The starting design was an antibody Fv modelled against a bacterial protein, the immunity protein Imm33 domain-containing protein, lying across several of its strands, a helix and nearby loops.

Target: MLWNFWNAWKIRKGIKKPIIFIENAGGCICTKSIFNGKTPIKWCFRVKSVAPEDNGWRFIGKSDSESYINIAENNVFLDFNTLANIDPSILMLYNMPVGTDLYIVKDKGKIRFFKTGTKEEIEIDYRSL

Starting design: VH: EVQLVQSGAEVKKPGASVKVSCKASGYLSSRFALHWVRQAPGQGLEWIGYIHPSSGDTTYARKFQGRVTMTADTSTSTVYMELSSLRSEDTAVYYCARSSPQDMDSFPYWGQGTLVTVSS VL: DVQVTQSPSSLSASVGDRVTITCRSSQSLLDPDGDYELSWYLHKPGKAPQLLIYEASKRASGVPDRFSGSGSGTDFTLTISSLQPEDFATYYCQQYVSDHVTFGQGTKVEIK

Structure prediction before any mutation:
């Protein structure tokens, strides 16, 4: 069996260069627990960019407490493509507008998105890439 | 630190309306729905509904449809719950409550409660 | 709407007793993530409710080890392994598997 685990580990260690899925995708923020492979991405939202290189995307892990998230040193700014090499599900989100706020659910190999704090499922339109 | 601070106690007559406020602190608070829950004297907890402060999305319990309106003012980090056509049965302590990133479906954070008394 | 029903409605126990409260739902509380969306709260007069257990079995921050939750599907249990004087309170279960939240009717735990 092929191990996407090994490719993600190599990306995290700097051994393997990330595949560029989206040219000039910009940078985003995720928690260190996501980057280090300790928890999957669970919560994603897009805010107004705070710098020219920031695409506004923010990613929070399933096991991240609010106190953990609120400590600046527990968050990393990284290229969106680098994070997509670790978790390709975020590629589906790239073109969604500022103000997007979604929970990711992995249901029997399917990736589903719900409006955060509701039970409303959102379908992502990949054709508008 | 997350804190939910509610407006003070209210005394109302039947048929009036009441508007209770809940001011949320904390860096991520605009990302979380604010729920309203009440407890009438001698009764259990009763969910009223929620508002998501950034989107304005609301969901109301069936019992309160048509009588409750929730609004948000993101500039002050405050949500409001307005209950109209008050009856004596609406006498209760009204709480706001918020979830957390670890579980959006439970409420670790609660306001101090607002007593609303409806009497002739 | 999903209904949740607690039993017993009240009980009396001594300090050190093992206490068990049950919550039954009208339908499965399994969410798409595979988690059970069932929470337990402690409520004392004049105070806001306190979250004890979320996702059926996970203790909230700062909650003592004597509180534990278990169950699956439609049947859930809160256990207090050794009742303390501060545990006398009313306990509520709460579901949020669909778009409406409901609470159980409550279980009052009185110390003999």
């Amino acid at each position: 069996m092929l191990w996407n685990f090994w490719n993600a580990w190599k990306i995290r260690k700097g051994i393997k260069k990330p595949i560029i899925f989206i040219e000039n995708a910009g940078g985003c923020i995720c928690t260190k627990s996501i980057f280090n492979g300790k928890t999957p991405i669970k919560w994603c939202f897009r805010v107004k960019s705070v710098a020219p290189e920031d695409n506004g995307w923010r990613f929070i892990g399933k096991s991240d407490s609010e106190s953990y998230i609120n400590i600046a040193e527990n968050n990393v700014f990284l290229d969106f493509n680098t994070l997509a090499n670790i978790d390709p599900s975020i590629l589906m989100l790239y073109n969604m507008p500022v103000g997007t706020d979604l929970y990711i659910v992995k249901d029997k190999g399917k990736i589903r998105f719900f409006k955060t704090g509701t039970k409303e499922e959102i379908e992502i339109d990949y054709r508008s890439l | 630190e997350v804190q939910l601070v509610q407006s003070g106690a209210e005394v109302k007559k039947p048929g009036a309306s009441v508007k209770v406020s809940c001011k949320a602190s904390g860096y991520l608070s605009s990302r979380f729905a604010l729920h309203w829950v009440r407890q009438a004297p001698g009764q259990g907890l009763e969910w009223i509904g929620y508002i998501h402060p950034s989107s304005g999305d609301t969901t109301y319990a069936r019992k309160f449809q048509g009588r409750v309106t929730m609004t948000a003012d993101t500039s002050t980090s405050t949500v409001y719950m307005e209950l109209s056509s008050l009856r004596s049965e609406d006498t209760a302590v009204y709480y706001c409550a918020r979830s957390s990133p670890q579980d959006m479906d439970s409420f670790p954070y609660w306001g101090q409660g607002t007593l609303v008394t409806v009497s002739s | 709407d999903v209904q949740v029903t607690q039993s017993p409605s009240s009980l009396s126990a001594s300090v050190g007793d093992r206490v068990t409260i049950t919550c039954r739902s009208s339908q499965s509380l399994l969410d798409p993530d595979g988690d059970y969306e069932l929470s337990w709260y402690l409520h004392k007069p004049g105070k806001a409710p306190q979250l004890l257990i979320y996702e059926a079995s996970k203790r909230a921050s700062g909650v003592p080890d004597r509180f534990s939750g278990s169950g699956s599907g439609t049947d859930f249990t809160l256990t207090i392994s050794s009742l303390q004087p501060e545990d006398f309170a009313t306990y509520y279960c709460q579901q949020y598997v669909s778009d409406h939240v409901t609470f159980g009717q409550g279980t009052k735990v009185e110390i003999k």

All structures and outcomes came from computational prediction, without experimental confirmation. Numbering is sequential along each chain, not by an antibody scheme. Binder residues are labelled heavy or light, and the rest are the target's.

Heavy Leu28, Arg31 and Phe32 of CDR-H1 and heavy Pro101 and Met104 of CDR-H3 gathered around the target's Trp43. Heavy-chain salt bridges reached Glu66, Asp101, Lys115 and Lys119, while CDR-L1 aspartates paired with Lys42 and Lys62. Each trial modified the incumbent, the best design so far.

Modelling of the first trial suggested that, with heavy p.Gln102His + light p.Val97Trp, the binder lost affinity. Heavy Gln102 had lain against Asp64 and Ser65, whereas histidine met Ser63 and Ser65. The tryptophan in CDR-L3 only grazed Lys119, as valine had, so its bulk bought no new contact.

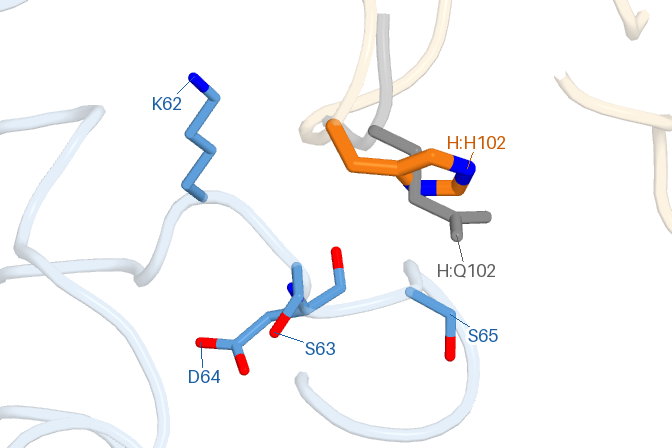
Heavy p.Gln102His beside Lys62, Ser63, Asp64 and Ser65, with the old side chain gray, the new orange and target residues blue. Throughout, dashed lines are the polar contacts of just the one model drawn; the text counts only contacts that most of the models share.

The binding prediction for heavy p.Ser100Gly + light p.Asp33Ile was a large loss. The variant could not be placed reliably, so its contacts were unknown. Isoleucine could not have kept light Asp33's salt bridge to Lys42, and glycine may have loosened CDR-H3.

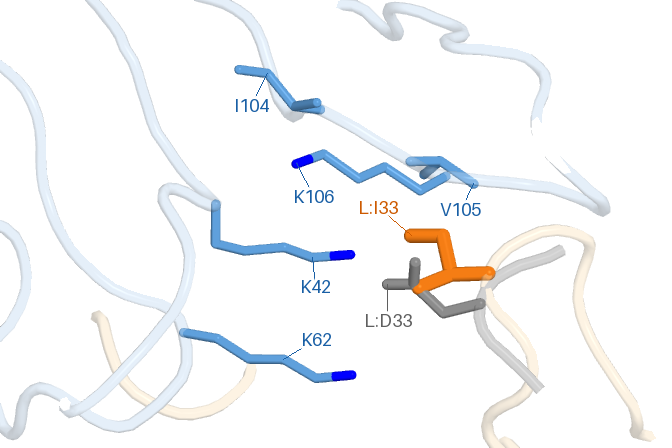
Light p.Asp33Ile, laid onto the earlier design's pose, near Lys42, Lys62 and Val105.

When heavy p.Tyr27Arg + heavy p.Met104Phe went into the binder, predicted affinity rose, and this became the incumbent. Heavy Arg27 hydrogen-bonded to Asn70, which tyrosine had only brushed. Heavy Phe104 kept methionine's contacts with Trp43 and Thr116, though not Tyr103. A rigid ring plausibly suited the tryptophan surface, but the two contributions could not be separated.

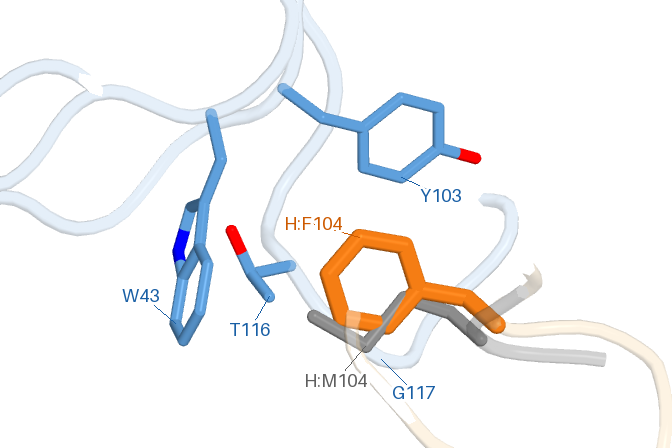
Heavy p.Met104Phe among Trp43, Tyr103, Thr116 and Gly117.

According to the prediction, the heavy p.Leu28Thr + light p.Val97Ala variant bound far worse than the incumbent. Threonine exchanged leucine's packing against Trp43 and Glu66 for a hydrogen bond to Glu66, and heavy Arg27 let go of Asn70. Light position 97 stayed marginal, so lost nonpolar cover on Trp43 was one plausible cause.

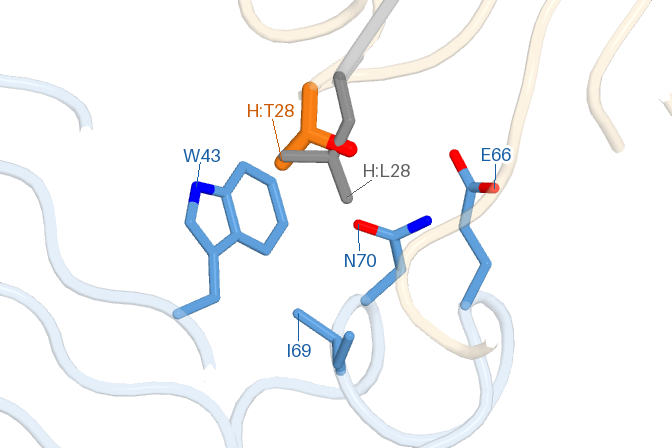
Heavy p.Leu28Thr with Trp43, Glu66, Ile69 and Asn70.

Heavy p.Leu28Phe + light p.Asp33Phe left the Fv a much weaker predicted binder. Both rings found partners, heavy Phe28 against Trp43, Phe45 and Ile69, and light Phe33 against Lys42 and Tyr103 through Val105. However, the Lys42 salt bridge disappeared, and heavy Arg27 switched from Asn70 to the Ile69 backbone. Added packing apparently could not repay these changes.

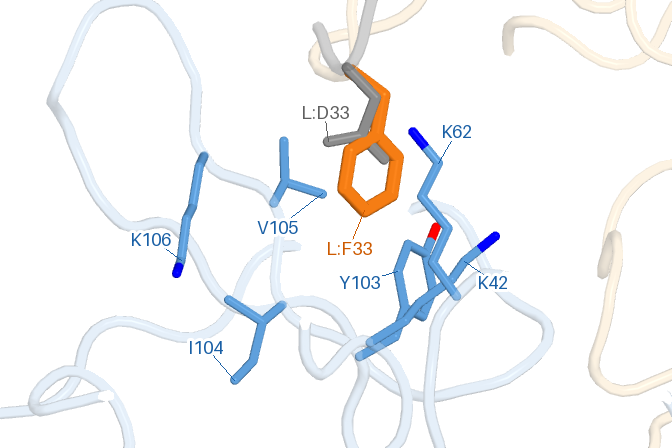
Light p.Asp33Phe with Lys42, Lys62 and Tyr103 through Lys106.

Modelling suggested that, with heavy p.Ala33Pro + light p.Asp33Glu, the binder gained affinity, and both replacements were carried forward. Glutamate, one methylene longer than aspartate, bridged to Lys62 as well as Lys42, stayed against Val105, and added packing and a backbone hydrogen bond at Lys106. Proline settled onto Gly117, which alanine had scarcely reached. Heavy Phe104 also picked up Tyr103 and Gly117, and heavy Tyr109 bonded to Glu66. Either replacement, or both, could have supplied the gain.

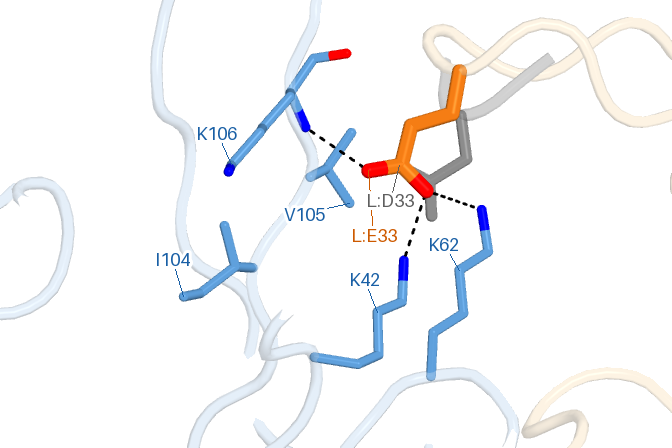
Light p.Asp33Glu with Lys42, Lys62, Val105 and Lys106.

The computed binding call for heavy p.Gln102Leu + light p.Val101Arg was a loss. Leucine spread along Ser63, Asp64 and Ser65, while the arginine skimmed Gly117 without finding a charged partner. Light Asp99 gained a bond to the Lys119 backbone, but light Tyr96 stopped resting against that lysine. Extra positive charge may have been unwelcome beside this loop.

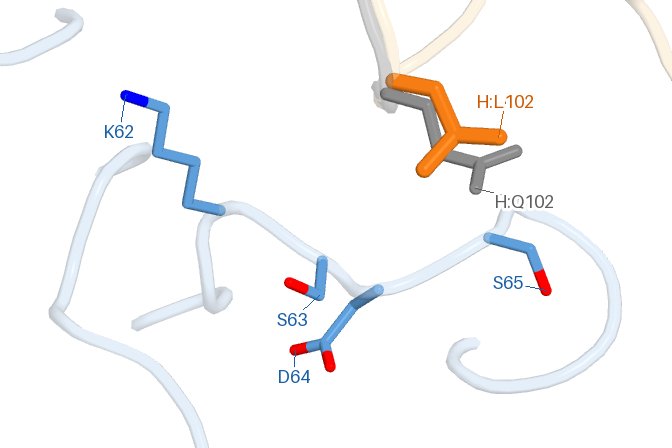
Heavy p.Gln102Leu beside Lys62 through Ser65.

When heavy p.Gln102Leu + heavy p.Ser106Ala went in, predicted affinity held about level, and the incumbent stayed. Leucine again covered Ser63 through Ser65, and heavy position 106 had no lasting contact before or after. This cast suspicion on light Arg101 in the previous trial, unless the alanine was compensating here.

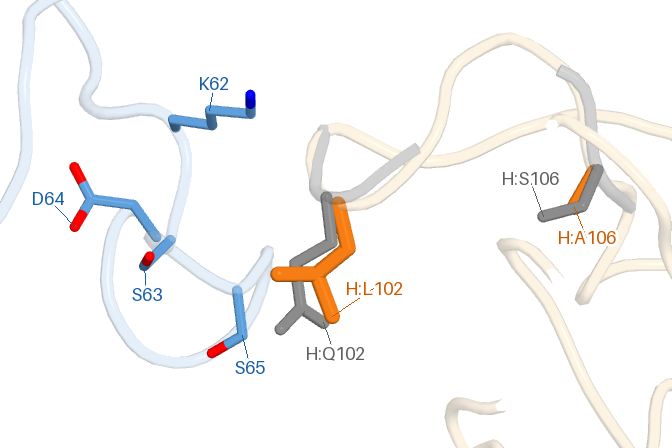
Heavy p.Gln102Leu + heavy p.Ser106Ala, shown with Lys62 through Ser65.

According to the prediction, the light p.Val97Ile + light p.Ser98Thr variant bound about as well as the incumbent, which was retained. Both CDR-L3 positions remained at the fringe of Lys119, where conservative changes presumably mattered little. A new bond from light Asp99 to that residue's backbone brought no evident benefit.

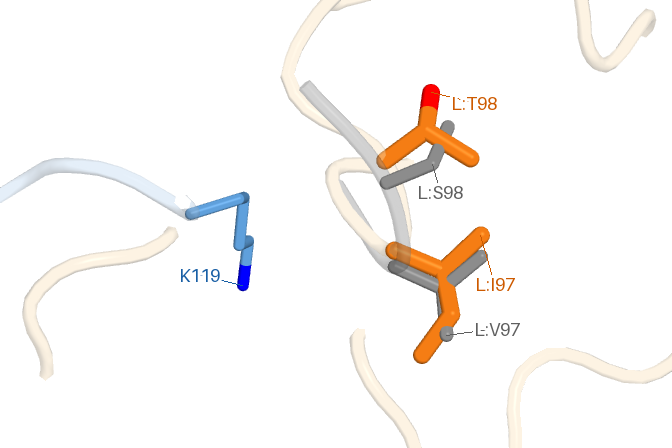
Light p.Val97Ile + light p.Ser98Thr beside Lys119.

Heavy p.Arg31Gln + light p.Ser98Thr left a weaker binder in the model. Glutamine still lay against Trp43 and Phe45, but the salt bridge to Asp101 became a hydrogen bond, and heavy Gln102 left Asp64. Since light Thr98 had been tolerated in the preceding pair, the missing charge seemed the likelier explanation.

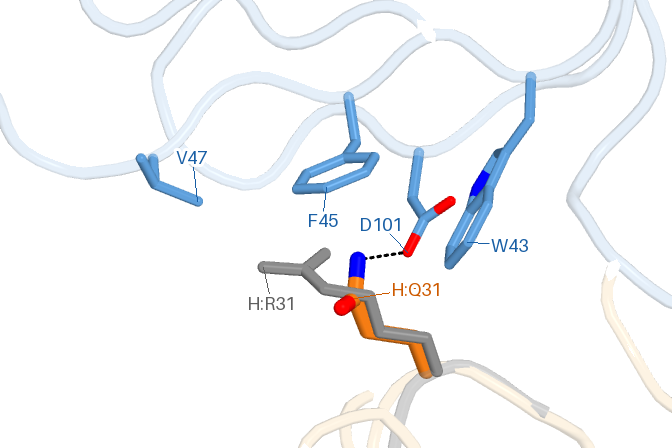
Heavy p.Arg31Gln with Trp43, Phe45, Val47 and Asp101.

Modelling suggested that, with light p.Glu33Tyr + light p.Tyr96Trp, affinity dropped steeply. Light Tyr33 touched Lys62 and Val105 and bonded to the Ile104 backbone, but gave up glutamate's salt bridges. Light Trp96 kept its hold on Lys119 and extended over Gly117 and Thr118. Again, more aromatic surface did not appear to make up for lost charge pairing.

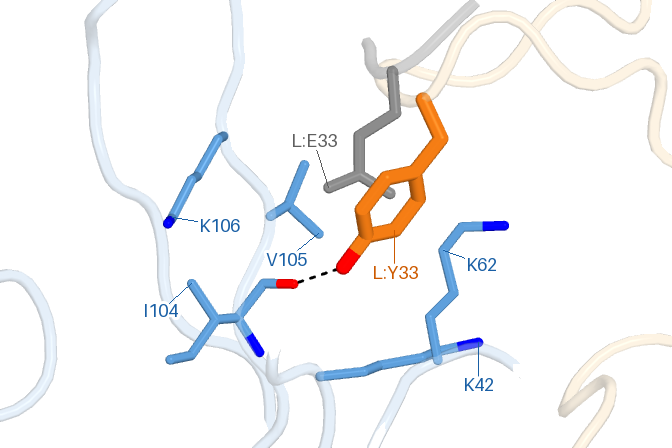
Light p.Glu33Tyr with Lys42, Lys62 and Ile104 through Lys106.

The binding prediction for heavy p.Arg27Tyr + heavy p.Arg31Gln was a large loss. The restored tyrosine lost the Asn70 hydrogen bond, and glutamine this time made no bond to Asp101, although heavy His52 did. Packing also thinned at Asp64, Glu66 and Tyr103. The drop exceeded that of the earlier heavy Gln31 variant, consistent with both arginines contributing.

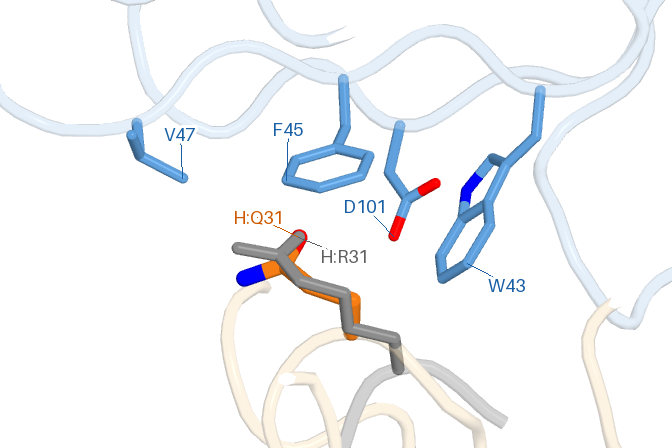
Heavy p.Arg31Gln near Trp43, Phe45, Val47 and Asp101.

When heavy p.Phe32Lys + light p.Tyr96Val went in, predicted affinity fell sharply. Lysine still met Trp43, but placed a charge where a nonpolar ring had been. Valine lost tyrosine's packing and backbone hydrogen bond with Lys119, while heavy Tyr50 left Thr118 and light Glu33 lost its bond to Lys106. New contacts from light Asp99 evidently did not compensate.

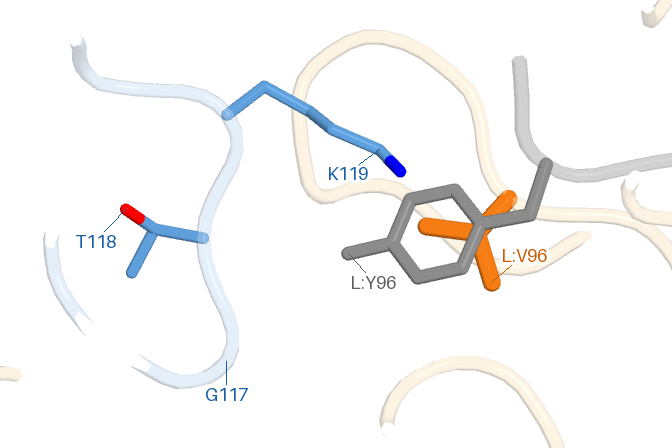
Light p.Tyr96Val beside Gly117, Thr118 and Lys119.

According to the prediction, the heavy p.Phe32Leu + heavy p.Phe104Met variant bound worse than the incumbent. Both positions kept their partners, including Trp43, so their contacts alone did not explain it. Flat rings may have fitted better than flexible aliphatic chains, though light Asp35 also lost its salt bridge to Lys62.

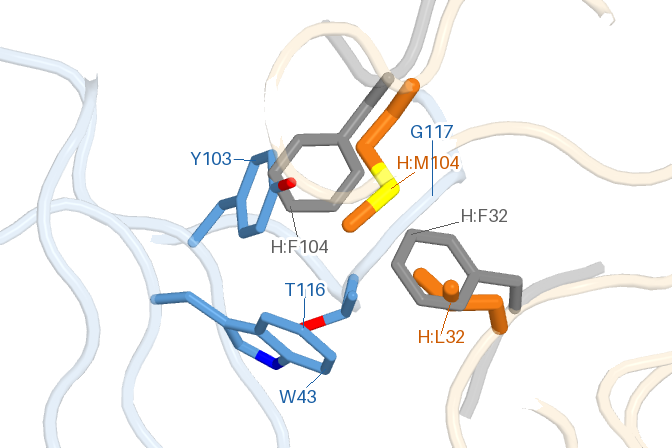
Heavy p.Phe32Leu + heavy p.Phe104Met with Trp43, Tyr103, Thr116 and Gly117.

Heavy p.Arg98Gln + heavy p.Pro101Ser left a far weaker predicted binder. In CDR-H3, glutamine lost arginine's salt bridge to Glu66 and found no stable substitute. Serine stayed on Trp43 and bonded to the Asp64 backbone, but lacked proline's packing against Glu66 and Ile69. Together they seemed to loosen the grip on the target's helix.

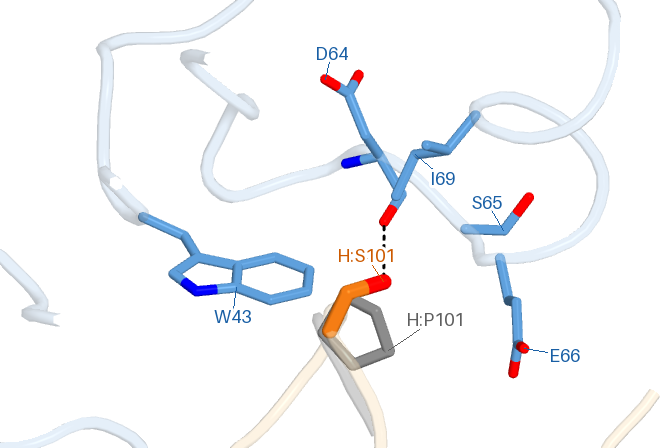
Heavy p.Pro101Ser with Trp43, Asp64, Glu66 and Ile69.

Modelling suggested that, with heavy p.Phe32Glu + heavy p.Arg98His, the binder lost a great deal of affinity. No dependable structure emerged, so any explanation rested on chemistry. Glutamate replaced a ring on Trp43 with an acid, and the shorter, mostly neutral histidine was unlikely to preserve the Glu66 salt bridge.

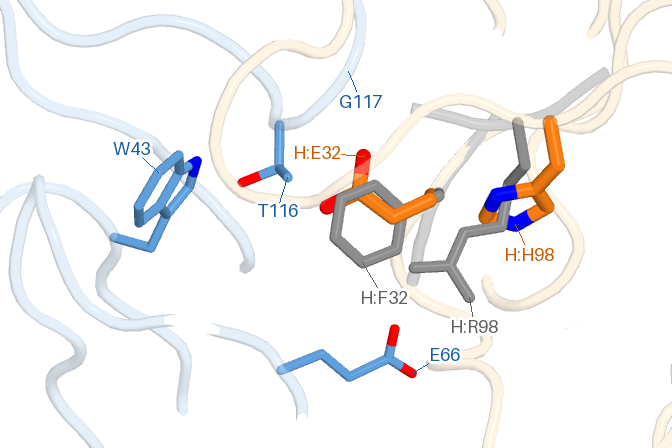
Heavy p.Phe32Glu + heavy p.Arg98His, shown with Trp43, Glu66, Thr116 and Gly117.

The best design was therefore that of the sixth trial, carrying heavy p.Tyr27Arg + heavy p.Ala33Pro + heavy p.Met104Phe + light p.Asp33Glu. It was predicted to bind far better than the start, through a confidently modelled interface.

Final design: VH: EVQLVQSGAEVKKPGASVKVSCKASGRLSSRFPLHWVRQAPGQGLEWIGYIHPSSGDTTYARKFQGRVTMTADTSTSTVYMELSSLRSEDTAVYYCARSSPQDFDSFPYWGQGTLVTVSS VL: DVQVTQSPSSLSASVGDRVTITCRSSQSLLDPEGDYELSWYLHKPGKAPQLLIYEASKRASGVPDRFSGSGSGTDFTLTISSLQPEDFATYYCQQYVSDHVTFGQGTKVEIK

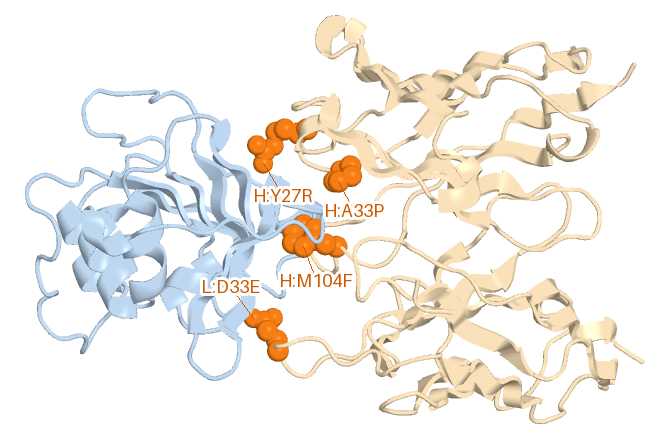
The whole final complex, with the target pale blue, the binder pale orange and side chains that differ from the start as orange spheres.

Because replacements came in pairs, preferences at single positions remained inferences. The predictions favored nonpolar cover around Trp43 and toward Gly117, with leucine at heavy 28, phenylalanines at heavy 32 and 104, and prolines at heavy 33 and 101. Around this patch they favored long, complementary side chains: heavy Arg27, Arg31 and Arg98 for the target's Asn70, Asp101 and Glu66 respectively, and light Glu33 for its Lys42 and Lys62. Light Tyr96 held Lys119, while heavy 102 and 106 and light 97 and 98 tolerated some changes without gain. The predictions disfavored polar or charged substitutes for the nonpolar residues on Trp43, a small side chain at light 96, and any trade of a salt bridge for hydrophobic bulk.